Designing a minibinder for a Vagococcus methyltransferase family protein

The target was a methylphosphotriester-DNA--protein-cysteine methyltransferase family protein from Vagococcus, possibly one domain of it.

Target sequence: MTQLDLTDERWQAITTNDRQADGDFFYAVKTTQIFCRPSCASRPPKRENVAVYSNSLDPIKLGFRPCKRCQPLGNKVPLATWVEDIKNYLQLNYQRKLTLELIASEIHSSPYYLHHVFKAHTGLTPLEYLTMIRIDKAKLLLTTTSYPIATIARYIGISNTSYFSVVFKKMTAESPSAYRKKKK

Starting binder sequence: DFSDLRRLRRTLPPDSQRIFARIFRAMRRKGFSPQAIRNYLAYVAELFADGVPPAEVNKIFKDLMDR

A model of the two together, with the target as the first chain:
Amino acid sequence: MTQLDLTDERWQAITTNDRQADGDFFYAVKTTQIFCRPSCASRPPKRENVAVYSNSLDPIKLGFRPCKRCQPLGNKVPLATWVEDIKNYLQLNYQRKLTLELIASEIHSSPYYLHHVFKAHTGLTPLEYLTMIRIDKAKLLLTTTSYPIATIARYIGISNTSYFSVVFKKMTAESPSAYRKKKK
Amino acid sequence: DFSDLRRLRRTLPPDSQRIFARIFRAMRRKGFSPQAIRNYLAYVAELFADGVPPAEVNKIFKDLMDR
């Protein structure tokens, strides 16, 4: 029941995707029947089609749907904490044989949700992030130990040495042995 | 008539069907219009299709009702 005026300040917040306005109001687009938070990355609507509300319940009662892009109902609050929990899980378990399904099971999520949301937030899929962790650990072992390359690959969870060498070179521009030689 | 929502619910996995039905009943009890119920549950079905866990979908709805 709390429709607000679409003031110039609120309109500016919408058109500039102002995150500082999030939580202060929601805007509903009459033509699409979708409502959003001010920071929504979607293309701005025409001002004449916008109604503003102080809460998320009123647009729902009026038949507006929550925007899937900005999730104005706070899907994943706190998303940053959920993403950090996944990063920590991977840091602690990088040596294990991990699949997207196993990771998703451990964090009580579906593989689709894990893959999509983690990538959207971090820029990397969970398995790409895992590979990054493993390569970082390999760099340390290459420069601080004399372990054979195959031993390092097995230790960090990439037991196929040929695959390890390909991935390491892709990520560092150098083979594992060249990396070790240069850093010693 | 909510036959369209019953058809939509049947396309979902069992845990998702249970949460879908719970949300439907809660919205009916709260007096939401049929249009509002249809539009929200269409959104819920899209969340399930995107892989959002049923427990998270339920939490989103509970938080909405608590606001």

All structures here were predicted, and every verdict on binding was computed from the modelled interface rather than measured.

The first variant put phenylalanine in place of the binder's Tyr40, which lay against the target's Ile60 and Leu73, and aspartate in place of Glu46, which formed salt bridges with the target's Arg65 and Lys68. The pair was predicted to be tolerated, without gain, and the starting design was kept. Phe40 made the same contacts, suggesting that the hydroxyl was dispensable, while the shorter Asp46 reached only Lys68.

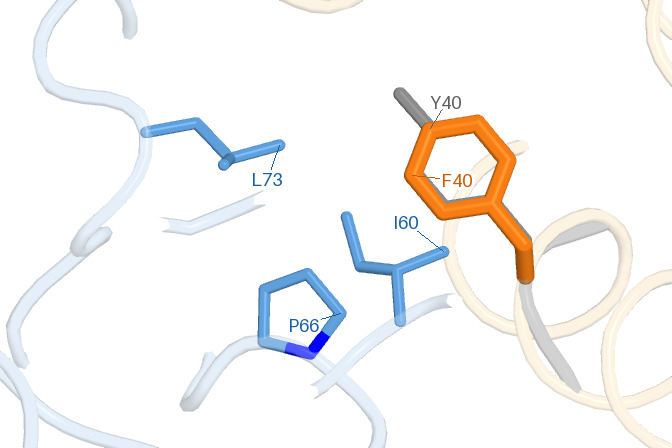
Phenylalanine in place of Tyr40 beside the target's Ile60, Pro66 and Leu73, with the old side chain gray, the new one orange and target residues blue. Here and below, any dashes link polar atoms that lie close in one sampled model; a bond that most other predictions lack is treated as absent in the text.

Valine was next put in place of Leu47, which grazed the target's Gln71, and serine in place of the binder's Ile60, which rested on the target's Leu73 and Asn75. This variant was predicted to bind much more tightly and became the best design so far. Val47 remained marginal, but Ser60 hydrogen-bonded to Asn75. The binder's Tyr43 also gained a hydrogen bond to Asn75, and its Val52 settled against Asn75 and Val77, although Asn39 lost contact with the target's Arg65. A small polar residue may have let this target loop approach more closely, but neither substitution was tested alone.

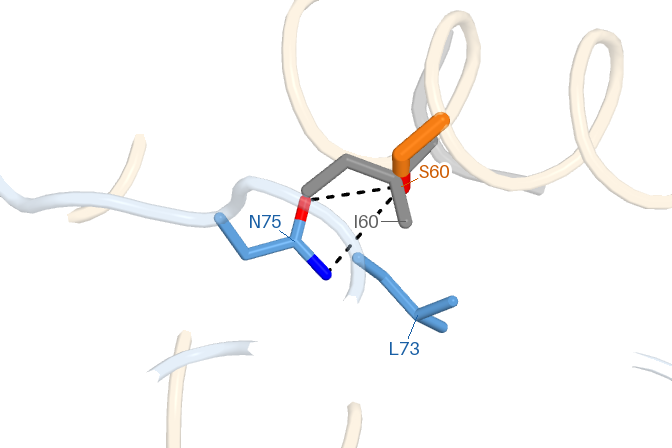
Serine in place of the binder's Ile60, near the target's Leu73 and Asn75.

With Val47 and Ser60 carried forward, arginine was tried in place of Tyr43, together with aspartate in place of Glu46. The tyrosine had packed against the target's Pro66 and Lys68 and hydrogen-bonded to Gln71 and Asn75, next to the glutamate's salt bridges. The result was computed to be highly unfavorable, and no reliable pose emerged. Since Asp46 had been tolerated earlier, suspicion fell on Arg43, which removed a ring and brought positive charge near Lys68.

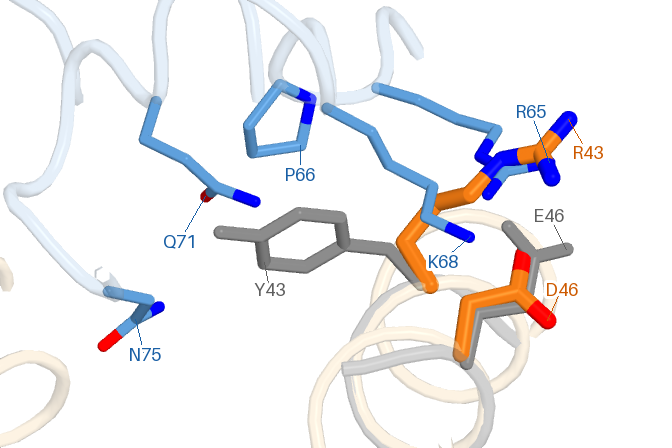
Arginine and aspartate in place of Tyr43 and Glu46, with the target's Arg65, Pro66, Lys68, Gln71 and Asn75.

Another variant combined arginine in place of Tyr43 with arginine in place of Asn39, whose amide hydrogen-bonded to the backbone of the target's Gly63. It was predicted to bind far more weakly than the best design so far. Its placement was uncertain, but two added positive charges plausibly suited the target's Arg65 and Lys68 poorly.

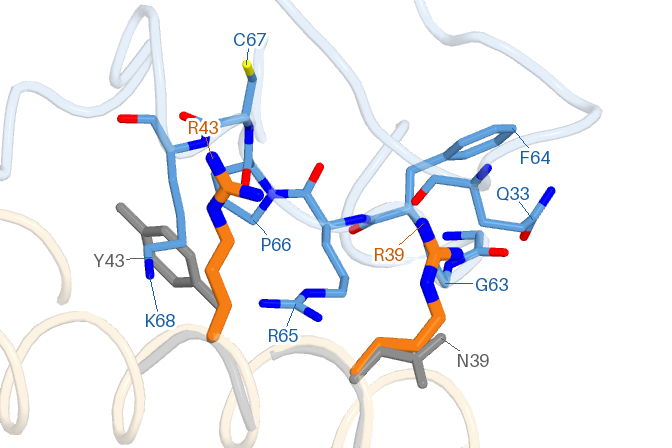
Arginines in place of Asn39 and Tyr43, along the target's Gly63, Arg65, Pro66 and Lys68.

In the binder's fourth helix, glutamine went in place of Glu56, which only brushed the target's Gly74 and Asn75, and valine in place of Leu64, which lay on the target's Ser56, Leu57 and Ile60. These substitutions were predicted to stabilize the complex, and both were carried forward in a new best design so far. Gln56 hydrogen-bonded to the backbone of Gly74 and Lys76, while Val64 kept the leucine's contacts and added Leu73. Unlike a carboxylate, an amide can donate hydrogen bonds to backbone carbonyls, which may have helped, though the valine could also have contributed.

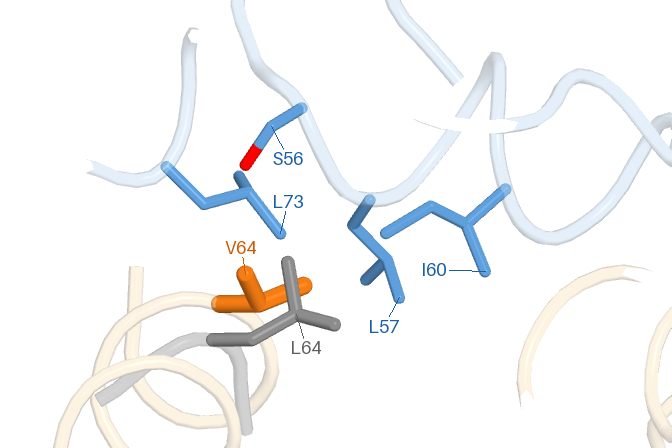
Valine in place of Leu64, among the target's Ser56, Leu57, Ile60 and Leu73.

Glutamine was then put in place of Val47, at the fringe near the target's Gln71, and isoleucine in place of Ser60, the hydrogen-bonding partner of the target's Asn75. The combination was predicted to be severely damaging. Gln47 stayed peripheral, the restored isoleucine touched Leu73 instead of Asn75, and the binder shifted. Its Tyr43 and Met65 found the target's Leu73 and Leu57, respectively, but Tyr43 lost Lys68 and Gln71, and Tyr40 lost Pro66. This supported a preference for serine at binder position 60 without excluding an effect of position 47.

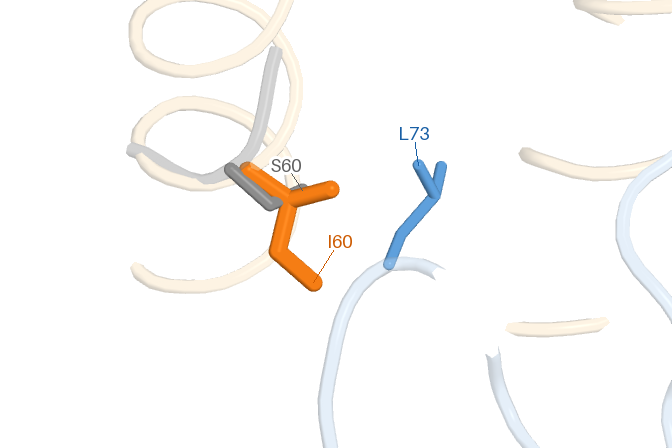
Isoleucine in place of Ser60, beside the target's Leu73.

The next variant had glutamate in place of Ala36, which sat against the target's Lys61, and leucine in place of Pro53, which touched the target's Pro78. It was predicted to destabilize the complex greatly, and could not be positioned with confidence. Although glutamate might have paired with the lysine, it may have been too large for the space, or the binder's loop may have needed proline's rigidity.

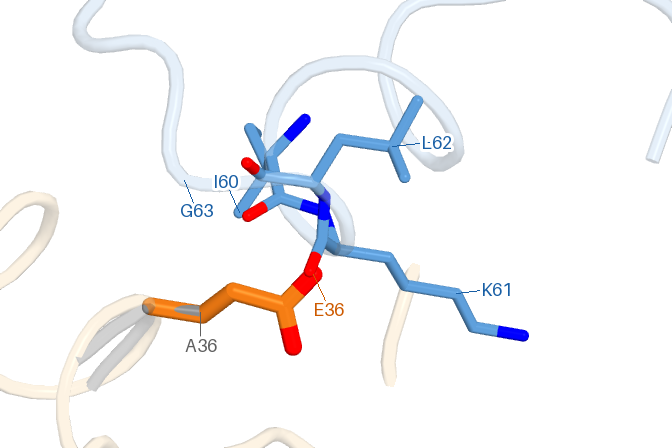
Glutamate in place of Ala36, near the target's Ile60, Lys61, Leu62 and Gly63.

Proline in place of Phe32 altered a loop residue that covered the target's Leu57, Ile60 and Lys61. Phenylalanine in place of Tyr43 accompanied it, removing the hydroxyl from the residue that hydrogen-bonded to the target's Gln71 and Asn75. Much weaker binding was predicted, with no dependable pose. The loss of either the broad nonpolar contact or the hydrogen bonds could have been responsible.

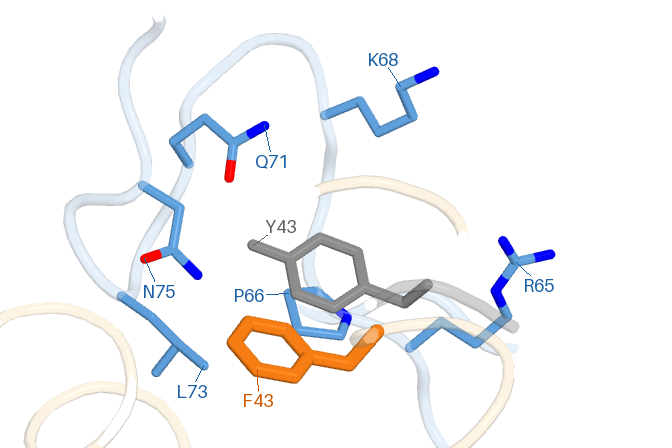
Phenylalanine in place of Tyr43, with the target's Pro66, Lys68, Gln71 and Asn75.

Threonine was tried in place of Asn39, which bonded to the target's Gly63 and again touched Arg65, along with serine in place of Val52, which lay on the target's Asn75 and Val77. This was computed to be strongly unfavorable, and the binding arrangement was unresolved. Threonine may have been too short to reach the backbone, and serine offered little nonpolar surface to Val77.

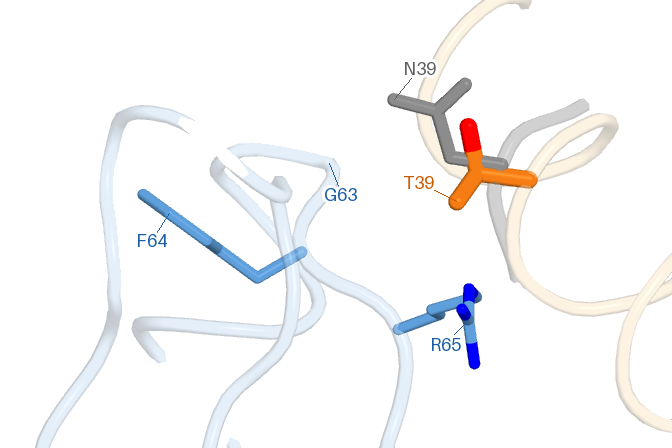
Threonine in place of Asn39, beside the target's Gly63, Phe64 and Arg65.

Isoleucine in place of Phe32 was paired with glutamate in place of Ala36, changing two residues that met the target's Lys61. The pair was predicted to be very damaging and gave no trustworthy model of the complex. Both variants containing Glu36 had now fared badly, consistent with crowding, but the missing aromatic ring was an equally possible cause here.

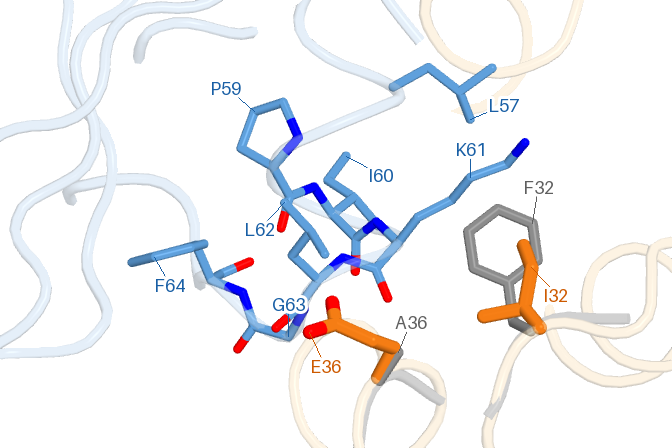
Isoleucine and glutamate in place of Phe32 and Ala36, near the target's Leu57, Ile60 and Lys61.

A further variant placed arginine at Asn39, the partner of the target's Gly63, and phenylalanine in place of Val64, which nestled among the target's Ser56, Leu57, Ile60 and Leu73. It was predicted to bind far more weakly, without a convincing pose. The ring may have overfilled a site that accepted valine and leucine, or Arg39 may have been repelled by the target's Arg65.

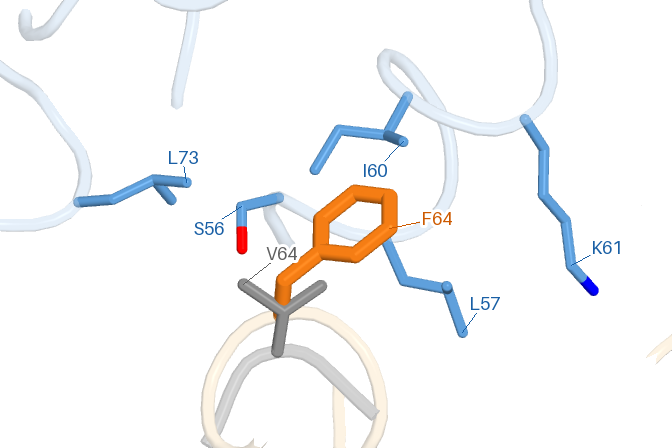
Phenylalanine in place of Val64, with the target's Ser56, Leu57, Ile60 and Leu73.

Histidine in place of Phe32, over the target's Leu57, Ile60 and Lys61, came with aspartate in place of Glu46, opposite Arg65 and Lys68. A large destabilization was predicted, leaving the binder's position in doubt. Given the earlier tolerance of Asp46, the likelier cause was histidine, a smaller and more polar ring on a largely nonpolar patch.

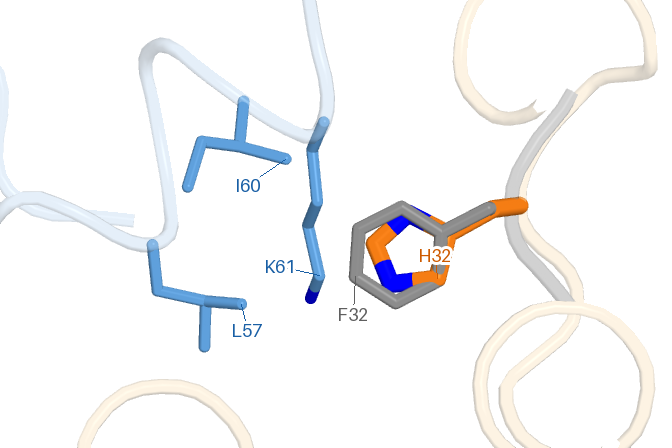
Histidine in place of Phe32, beside the target's Leu57, Ile60 and Lys61.

Aspartate was put in place of Ser33, which scarcely reached the target's Lys61, and leucine in place of Tyr40, which spanned the target's Ile60, Pro66 and Leu73. The outcome was computed to be very unfavorable, and no firm contacts could be assigned. Leucine perhaps failed to cover the same surface as a flat ring, though Asp33 could not be ruled out.

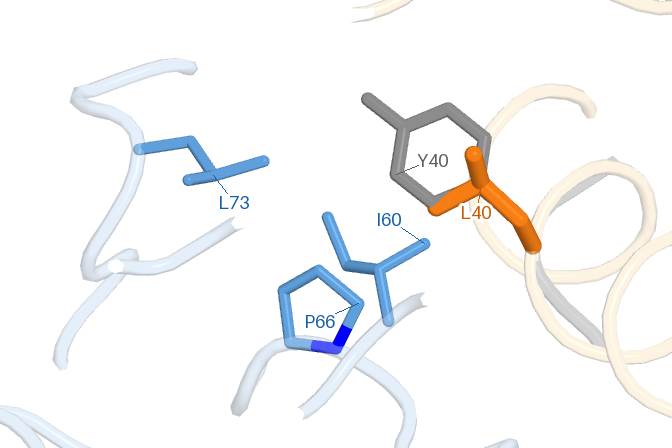
Leucine in place of Tyr40, with the target's Ile60, Pro66 and Leu73.

Aspartate in place of Tyr40, on that same patch, was combined with proline in place of Ala42, which lightly touched the target's Arg65. This variant was predicted to be severely damaging and lacked a credible pose. Burying a charge among nonpolar residues is costly, and proline tends to break a helix, so either could have sufficed.

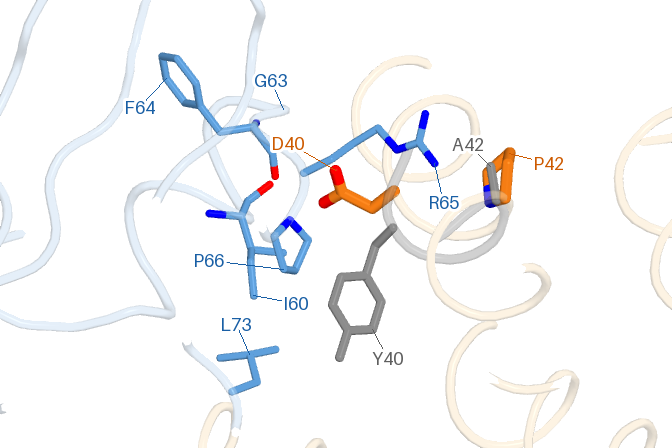
Aspartate and proline in place of Tyr40 and Ala42, near the target's Ile60, Arg65, Pro66 and Leu73.

The same two positions then received phenylalanine in place of Tyr40 and valine in place of Ala42. These were predicted to be tolerated, about level with the best design so far, and were not adopted. Phe40 kept all three of the tyrosine's contacts, Val42 made no lasting one, and the binder's Val64 lost touch with the target's Ile60. Again the ring seemed to matter more than the hydroxyl.

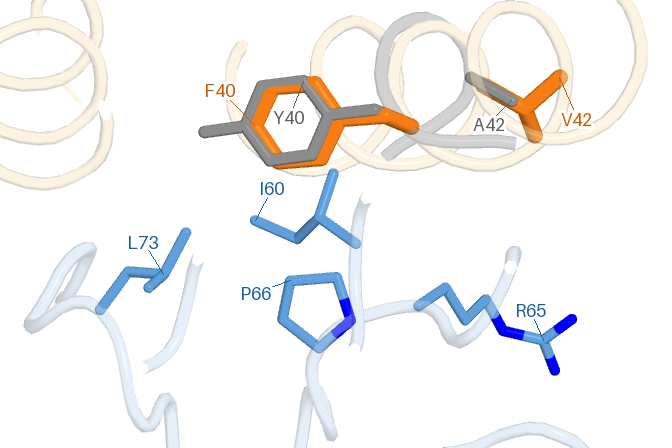
Phenylalanine and valine in place of Tyr40 and Ala42, with the target's Ile60, Arg65, Pro66 and Leu73.

Lysine in place of Glu46 reversed the charge facing the target's Arg65 and Lys68, while glutamate in place of Arg67 reversed one that just skimmed the target's Asn55. Binding was predicted to be much weaker, and the pose was unreliable. Trading two salt bridges for repulsion was the most evident explanation, although Glu67 may have added to the loss.

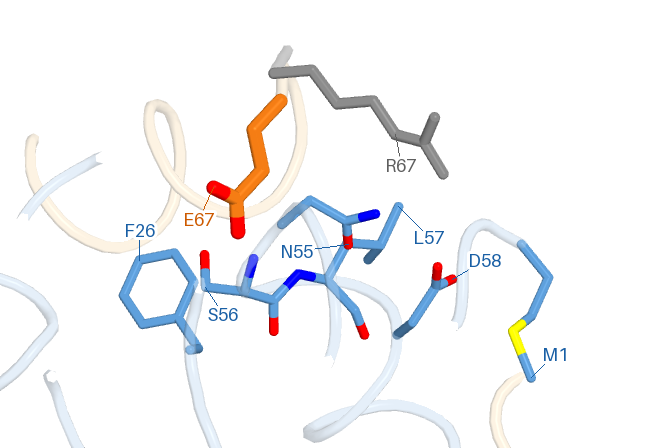
Glutamate in place of Arg67, near the target's Asn55, Ser56, Leu57 and Asp58.

The best design overall carried Val47, Gln56, Ser60 and Val64. It had a confidently modelled interface and was predicted to bind far more tightly than the starting design.

Final binder sequence: DFSDLRRLRRTLPPDSQRIFARIFRAMRRKGFSPQAIRNYLAYVAEVFADGVPPAQVNKSFKDVMDR

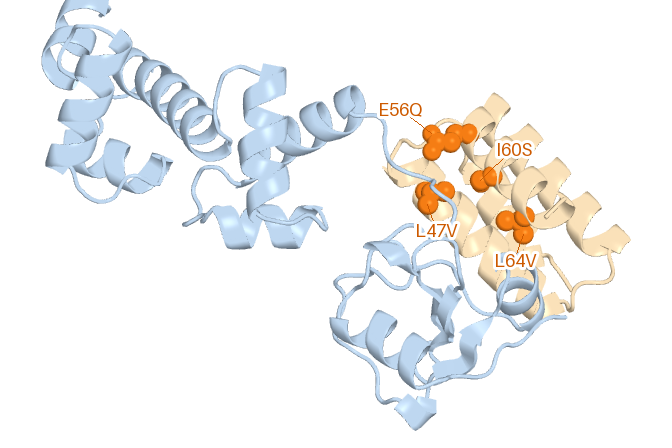
The final complex, with the target pale blue, the binder pale orange and the side chains that differ from the start as orange spheres.

Because substitutions came in pairs, the preferences of individual positions remained inferences. Over the target's nonpolar surface around Leu57, Ile60, Pro66 and Leu73, the predictions favored phenylalanine at binder position 32, tyrosine or phenylalanine at 40 and a modest aliphatic residue at 64. Facing the target's Arg65 and Lys68, they favored an acidic residue at 46, supported by the unvaried Asp50. They also favored hydrogen bonds from the binder's Asn39 to Gly63, Tyr43 to Gln71 and Asn75, Ser60 to Asn75, and Gln56 to the backbone of Gly74 and Lys76, with Ala36, Val52 and Pro53 providing compact packing. They disfavored variants with positive charge at binder positions 39, 43 or 46, larger side chains at 36 or 60, an aromatic ring at 64, proline within the third helix, or the loss of the benzene ring at 32, 40 or 43.